The target is an HPt domain-containing protein from Paracoccaceae, or possibly one domain of it. HPt domains typically relay phosphoryl groups in bacterial signalling.

Target sequence: MINWTRVDELRCEVGEEAFAEVLELFLEEVDEVIGRLDPGRAPADLAADLHFVRGSALNLGFRDFCRRCQDVEHQLAEREDIDLAPLLAAYASAKAELLAKAWIRRDVA

The site is a helical surface where the target's hydrophobic Leu10, Val14, Val22, Leu25, Phe26 and Phe52 lie among glutamates, including Glu9, Glu13, Glu21, Glu28, Glu29 and Glu32. The binder is a 68-residue minibinder that meets it with its first two helices.

Starting design: QSERERKKERFISFLVALMGIFRRRLPSMSEATRRRVKSIKFNMFSTLDSRYGASDELKEELIEFLAQ

Folding the sequences together gives this model.
């Protein structure tokens, strides 16, 4: 789930007015990396992307997503079958919760 | 002490990740977005200095890193 103490800490550190923009930009990058995760990719490339998304999970306080990233990193290191489904579900859930609670107002063109 | 240092390390980690994202996206940013990114950078460095007491050495390292 989400570590809201961590999220609140970031909001204070970044500044409340800038936090929305910072978060959007950060999540856009994570979305791109998530969208290219594929068990069929070269192990080194996949490992690098998994390391990035796990670091992102730690930064945003996505505890369950972070755990799922660790599980997949372990599967890759042990040459086991990679199962991305729990990781993708955890990310989607955490992102939806963060955006729903971090944003009160949103303009849509 | 150790709690403050852990918070500082987490904030620096976030800073590094965010600056990497800004650098990667810079070619596609509008002028307005680039100005906003500069403001965000300034605010975050001010927070690092005021809240966590960043040394001049650390600030120079981060400036150098960001210039890449």
């Amino acid at each position: 789930m989400i570590n809201w103490t961590r999220v609140d800490e970031l909001r204070c550190e970044v500044g409340e007015e800038a936090f929305a923009e910072v978060l959007e930009l950060f999540l856009e990058e994570v979305d791109e990396v998530i969208g290219r995760l594929d068990p069929g990719r070269a192990p080194a490339d996949l490992a690098a992307d998994l390391h990035f998304v796990r670091g992102s999970a730690l930064n945003l306080g996505f505890r369950d997503f972070c755990r799922r990233c660790q599980d997949v990193e372990h599967q890759l290191a042990e040459r086991e079958d990679i199962d991305l489904a729990p990781l993708l579900a955890a990310y989607a859930s955490a992102k939806a919760e963060l955006l729903a609670k971090a944003w009160i107002r949103r303009d849509v063109a | 002490q150790s709690e403050r240092e852990r918070k500082k390390e987490r904030f620096i980690s976030f800073l590094v990740a965010l600056m990497g994202i800004f650098r990667r996206r810079l070619p596609s940013m509008s002028e307005a977005t680039r100005r906003r990114v500069k403001s965000i950078k300034f605010n975050m460095f001010s927070t690092l200095d005021s809240r966590y007491g960043a040394s001049d050495e650390l600030k120079e390292e981060l400036i150098e890193f960001l210039a890449q």

All structures and binding changes here come from computer predictions, not from laboratory measurements. Each round makes replacements in the binder and compares the result with the working design, the best so far.

## Round 1: position 33

Arginine goes in place of Thr33, a second-helix residue with no stable target contact. Predicted affinity is higher, and this becomes the working design. Arg33 forms salt bridges with the target's Glu21 and Glu28 and lies against Leu25. Its length and positive charge probably let it reach acidic partners that threonine cannot.

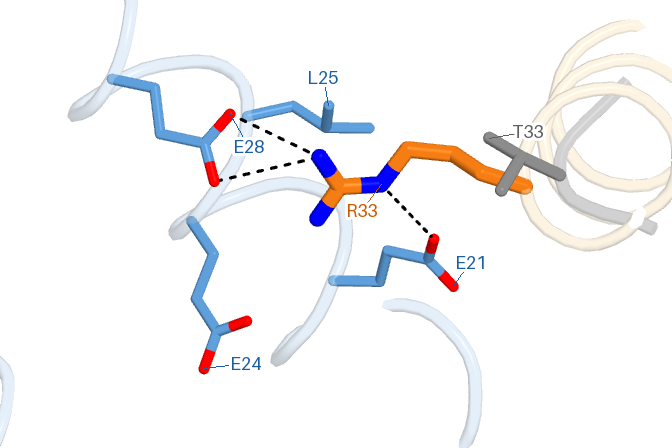
Arginine in place of Thr33 near the target's Glu21, Glu24, Leu25 and Glu28, with the old side chain gray, the new one orange and target residues blue. In every panel, a dashed line is a polar contact in that particular model; the text counts only contacts that most of the models share.

## Round 2: positions 11, 25 and 33

Glutamate goes in place of both Phe11 and Arg25, and lysine in place of Arg33. Phe11 rests on the target's Glu13, Arg25 pairs with Glu29 and Glu32, and Arg33 with Glu21 and Glu28. Predicted affinity is far lower, and the variant is dropped. No reliable binding arrangement emerges. Repulsion between the new acids and the target's glutamates is plausible, though no single replacement can be blamed.

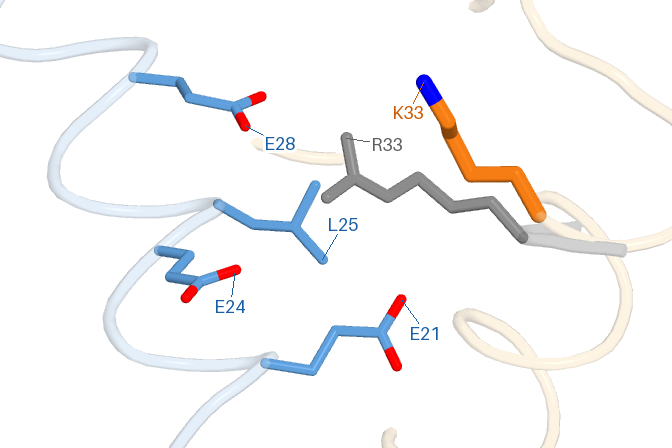
Lysine in place of Arg33, overlaid on the earlier pose beside the target's Glu21, Glu24, Leu25 and Glu28.

## Round 3: position 18

Tyrosine is tried in place of Leu18, which touches the target's Val22 from the first helix. Predicted affinity is about the same, so leucine stays. The ring additionally reaches the target's Leu25 and Phe26, but the binder's Phe22 and Arg33 lose contact with Leu25, perhaps cancelling the benefit.

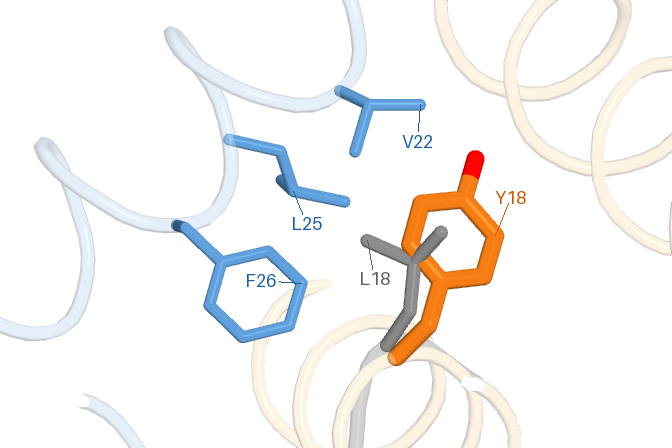
Tyrosine in place of Leu18, with the target's Val22, Leu25 and Phe26.

## Round 4: positions 11, 25 and 29

This round puts asparagine in place of Phe11, glutamate in place of Arg25 and tryptophan in place of Met29. The first two old residues meet the target's Glu13 and its Glu28, Glu29 and Glu32, respectively; Met29, in a loop, grazes Leu25. The outcome is far lower predicted affinity, and nothing is kept. Again the binder cannot be placed with confidence. Rounds 2 and 4 both remove Phe11 and reverse the charge at 25, making these the likely causes without separating them.

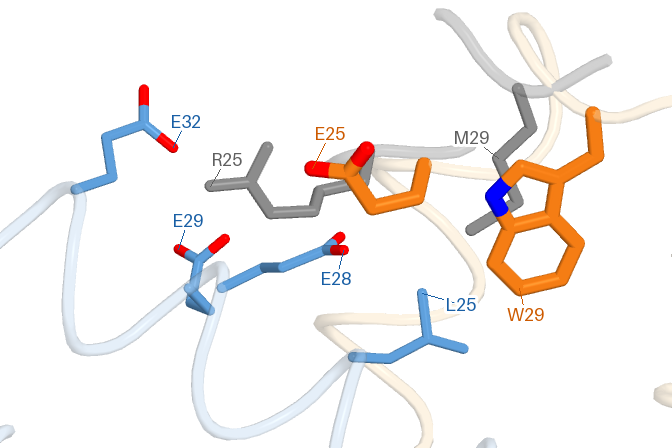
Glutamate in place of Arg25 and tryptophan in place of Met29, with the target's Leu25, Glu28, Glu29 and Glu32.

## Round 5: positions 17, 28 and 46

Methionine goes in place of Ala17, arginine in place of Ser28 and alanine in place of Ser46. Only Ala17 has a steady target partner, Phe26. Predicted affinity rises, and all three are carried forward. Met17 extends across the target's Phe26, Phe52, Gly55 and Ser56, while Arg28 pairs with Glu32 and Ala46 makes no lasting contact. Fuller hydrophobic packing and the added salt bridge could each contribute.

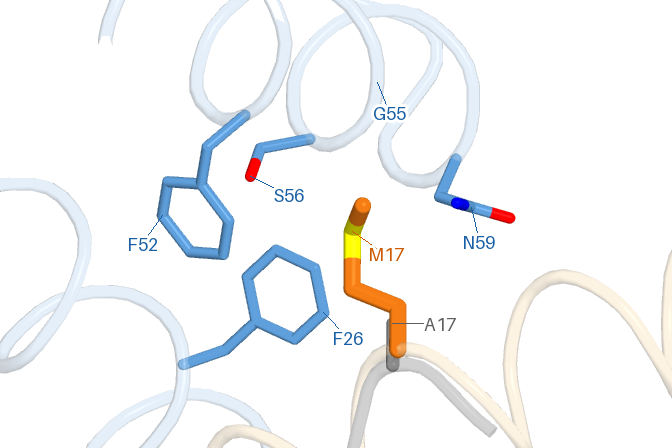
Methionine in place of Ala17, with the target's Phe26, Phe52, Gly55, Ser56 and Asn59.

## Round 6: positions 14, 22 and 24

Tyrosine goes in place of both Phe14 and Arg24, and methionine in place of Phe22. Phe14 nestles among the target's Leu10, Val22, Phe26 and Asn59; Phe22 touches Leu25, and Arg24 pairs with Glu29. Predicted affinity hardly moves, and the working design stands. Tyr14 hydrogen-bonds to the target's Glu9 and Arg6 backbone but leaves Val22 and Phe26. The salt bridge at 24 disappears, Met22 loses touch with the target, and Met17 gives up much of its packing. The new polar contacts may offset these losses.

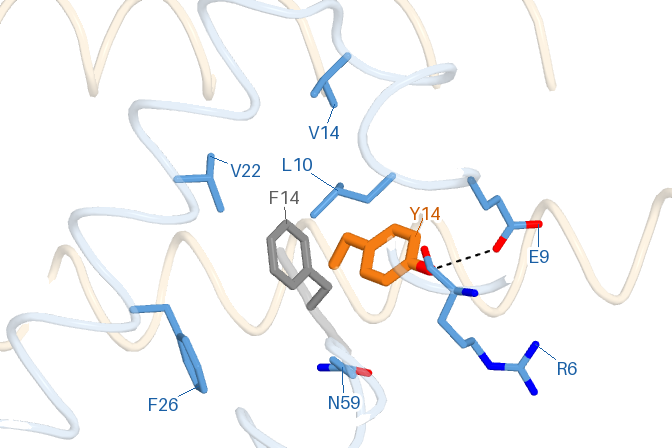
Tyrosine in place of Phe14, with the target's Arg6, Glu9, Leu10, Val14, Val22, Phe26 and Asn59.

## Round 7: position 34

Lysine is tried in place of Arg34, which has no regular target partner in its second-helix position. With predicted affinity essentially unchanged, arginine stays. Lysine also finds no partner and preserves the charge, so the interface probably changes little.

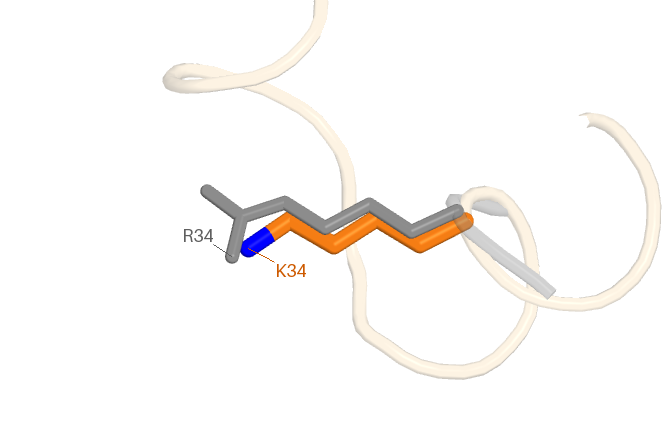
Lysine in place of Arg34, with no target residue close enough to draw.

## Round 8: positions 13, 18 and 37

Asparagine goes in place of Ser13, phenylalanine in place of Leu18 and leucine in place of Val37. Ser13 brushes the target's Asn59, Leu18 touches Val22, and Val37 only just reaches Leu25. The variant has higher predicted affinity and becomes the working design.

Phe18 covers the target's Val22, Leu25 and Phe26, Leu37 lies against Glu21 and Leu25, and Asn13 remains marginal. The binder's Ile21 and Arg25 also settle onto Leu25 as Arg33 leaves it. Tighter packing around this target leucine is a likely explanation. Tyrosine at 18 reached the same partners without a gain, however, so the ring alone cannot be credited.

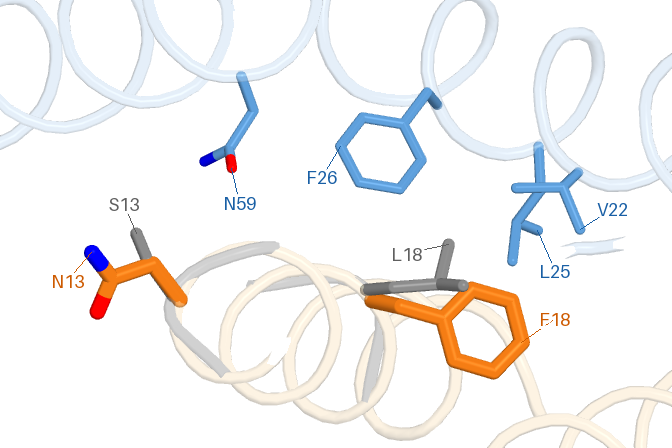
Phenylalanine in place of Leu18 and asparagine in place of Ser13, with the target's Val22, Leu25, Phe26 and Asn59.

## Round 9: positions 1, 34 and 65

Proline goes in place of Gln1 at the chain's start, lysine in place of Arg34, and methionine in place of Phe65 in the third helix. None of the old residues consistently touches the target. Predicted affinity holds level, and none is adopted. The new side chains also stay clear of the interface, which probably explains the indifference.

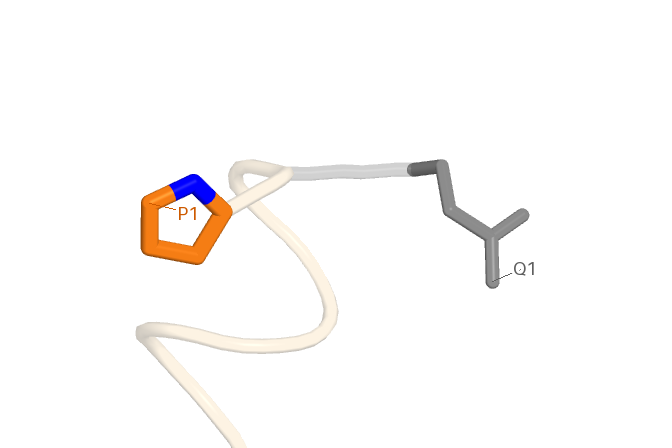
Proline in place of Gln1, with the old binder overlaid on the new pose and no target residue close enough to draw.

## Round 10: position 6

Isoleucine goes in place of the binder's Arg6, a first-helix residue without a stable target contact. There is no appreciable change in predicted affinity, so arginine remains. Ile6 likewise has no partner, suggesting that this charge contributes little.

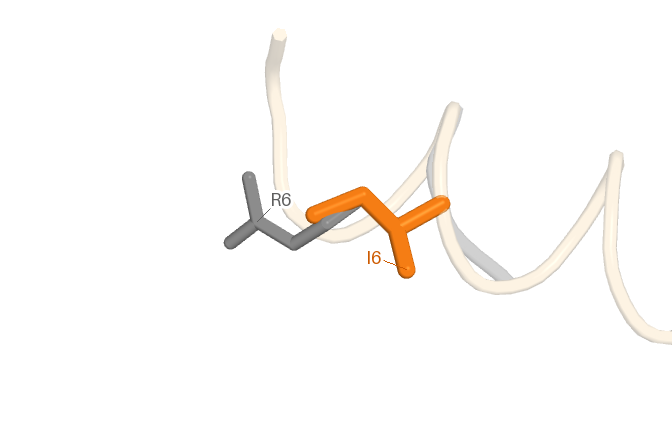
Isoleucine in place of the binder's Arg6, with no target residue close enough to draw.

## Round 11: position 41

Glycine goes in place of Lys41, which sits in the second helix without steadily touching the target. Predicted affinity is higher, and glycine is carried forward. Gly41 has no partner either. Elsewhere, the binder's Phe14 regains the target's Asn59 and Arg24 lies closer along Glu29, while the binder's Thr47, Arg51 and Tyr52 lose contacts at the target's Cys12 and Glu13. The binder may shift a little, but the contacts do not explain the gain.

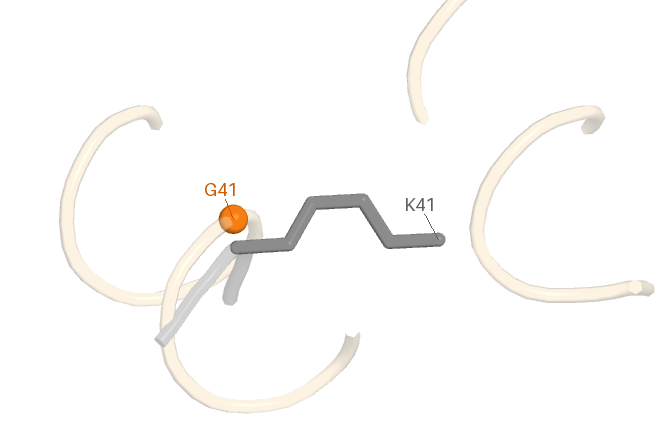
Glycine in place of Lys41, with no target residue close enough to draw.

## Round 12: positions 17, 18 and 24

Alanine goes in place of Met17, valine in place of Phe18 and glutamate in place of Arg24. Met17 and Phe18 cover the target's hydrophobic patch from Val22 to Phe52, and Arg24 pairs with Glu29. Predicted affinity is lower, and the variant is set aside. Ala17 and Val18 retain only the target's Phe26, and Glu24 scarcely reaches Glu29. Thinner packing and the lost salt bridge may both matter.

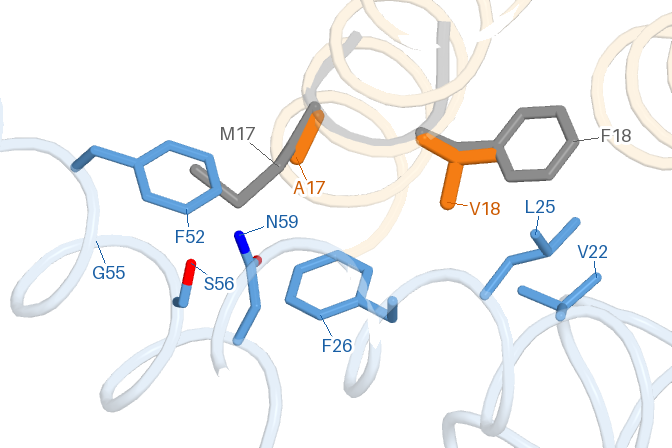
Alanine in place of Met17 and valine in place of Phe18, with target residues including Val22, Leu25, Phe26 and Phe52.

## Round 13: position 36

Aspartate goes in place of the binder's Arg36, which forms a salt bridge with the target's Glu21. Predicted affinity stays about level, and arginine is retained. Asp36 now puts a like charge near Glu21. That this is tolerated suggests an exposed pair, with water screening the charges.

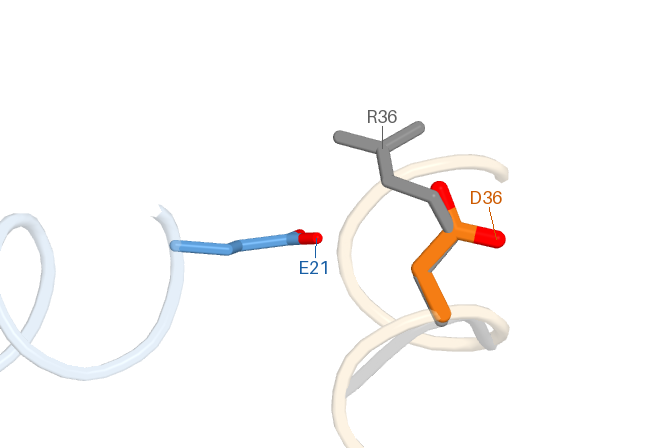
Aspartate in place of the binder's Arg36, beside the target's Glu21.

## Round 14: position 51

Glutamate is tried in place of Arg51, which skims the target's Cys12 and Glu13. The predicted affinity is much as before, so the working design stands. Glu51 makes no lasting contact, and the position is probably too peripheral for its charge to matter.

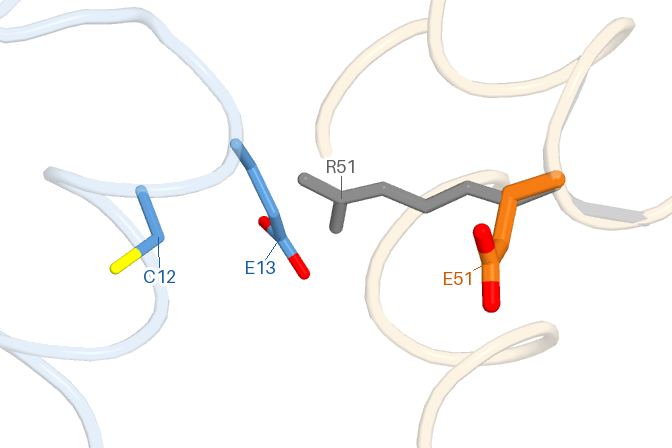
Glutamate in place of Arg51, with the target's Cys12 and Glu13.

## Round 15: position 28

Tyrosine goes in place of Arg28, a salt-bridge partner of the target's Glu32. Little changes in predicted affinity, and arginine stays. Tyr28 only grazes Glu32, so that bridge appears dispensable. This hints that Met17 mattered more in round 5, although it was never tested alone.

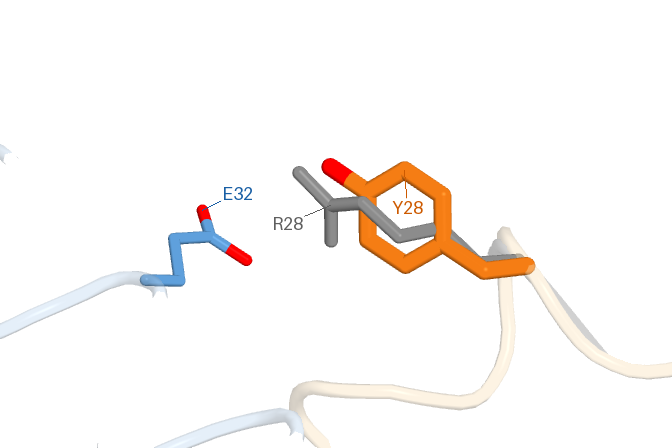
Tyrosine in place of Arg28, beside the target's Glu32.

## Round 16: positions 7, 11 and 18

Glutamate goes in place of Lys7, methionine in place of Phe11 and valine in place of Phe18. Lys7 brushes the target's Glu9 and Glu13, Phe11 rests on Glu13, and Phe18 spans Val22, Leu25 and Phe26. Predicted affinity is far lower, and the variant is dropped. Met11 keeps the target's Glu13, Glu7 has no partner, and Val18 retains only Val22. The binder's Phe14 and Met17 also lose Phe26. Uncovering this target ring is a plausible cause, though the replacements cannot be separated.

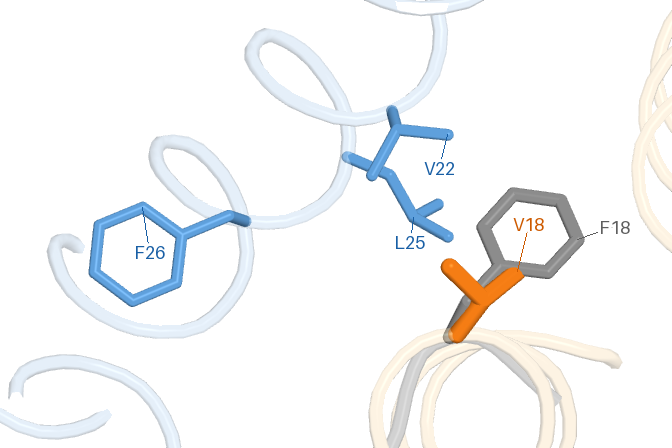
Valine in place of Phe18, with the target's Val22, Leu25 and Phe26.

## What the predictions favor

The best design is the one from round 11, with a confidently modelled interface and far higher predicted affinity than the start.

Final design: QSERERKKERFINFLVMFMGIFRRRLPRMSEARRRRLKSIGFNMFATLDSRYGASDELKEELIEFLAQ

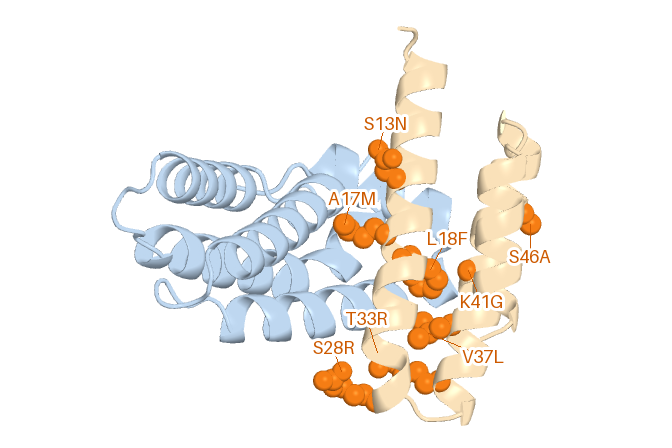
The final complex, with the target pale blue, the binder pale orange and side chains that differ from the start as orange spheres.

The predictions favor substantial hydrophobic side chains over the target's Val22, Leu25, Phe26 and Phe52. The binder's Phe14, Met17, Phe18 and Ile21 supply them from the first helix, supported by Leu37 from the second. Around this core they favor arginine at binder positions 25 and 33, and perhaps 24, facing the target's Glu28 and Glu29. The binder's salt bridges at 28 and 36 are individually dispensable, and glycine at 41 is favored for unclear reasons.

The changes to avoid are shrinking binder residues 17 and 18, putting acids at 24 or 25, and giving up Phe11 against the target's Glu13. Each accompanies lower predicted affinity, though always in combination with other replacements.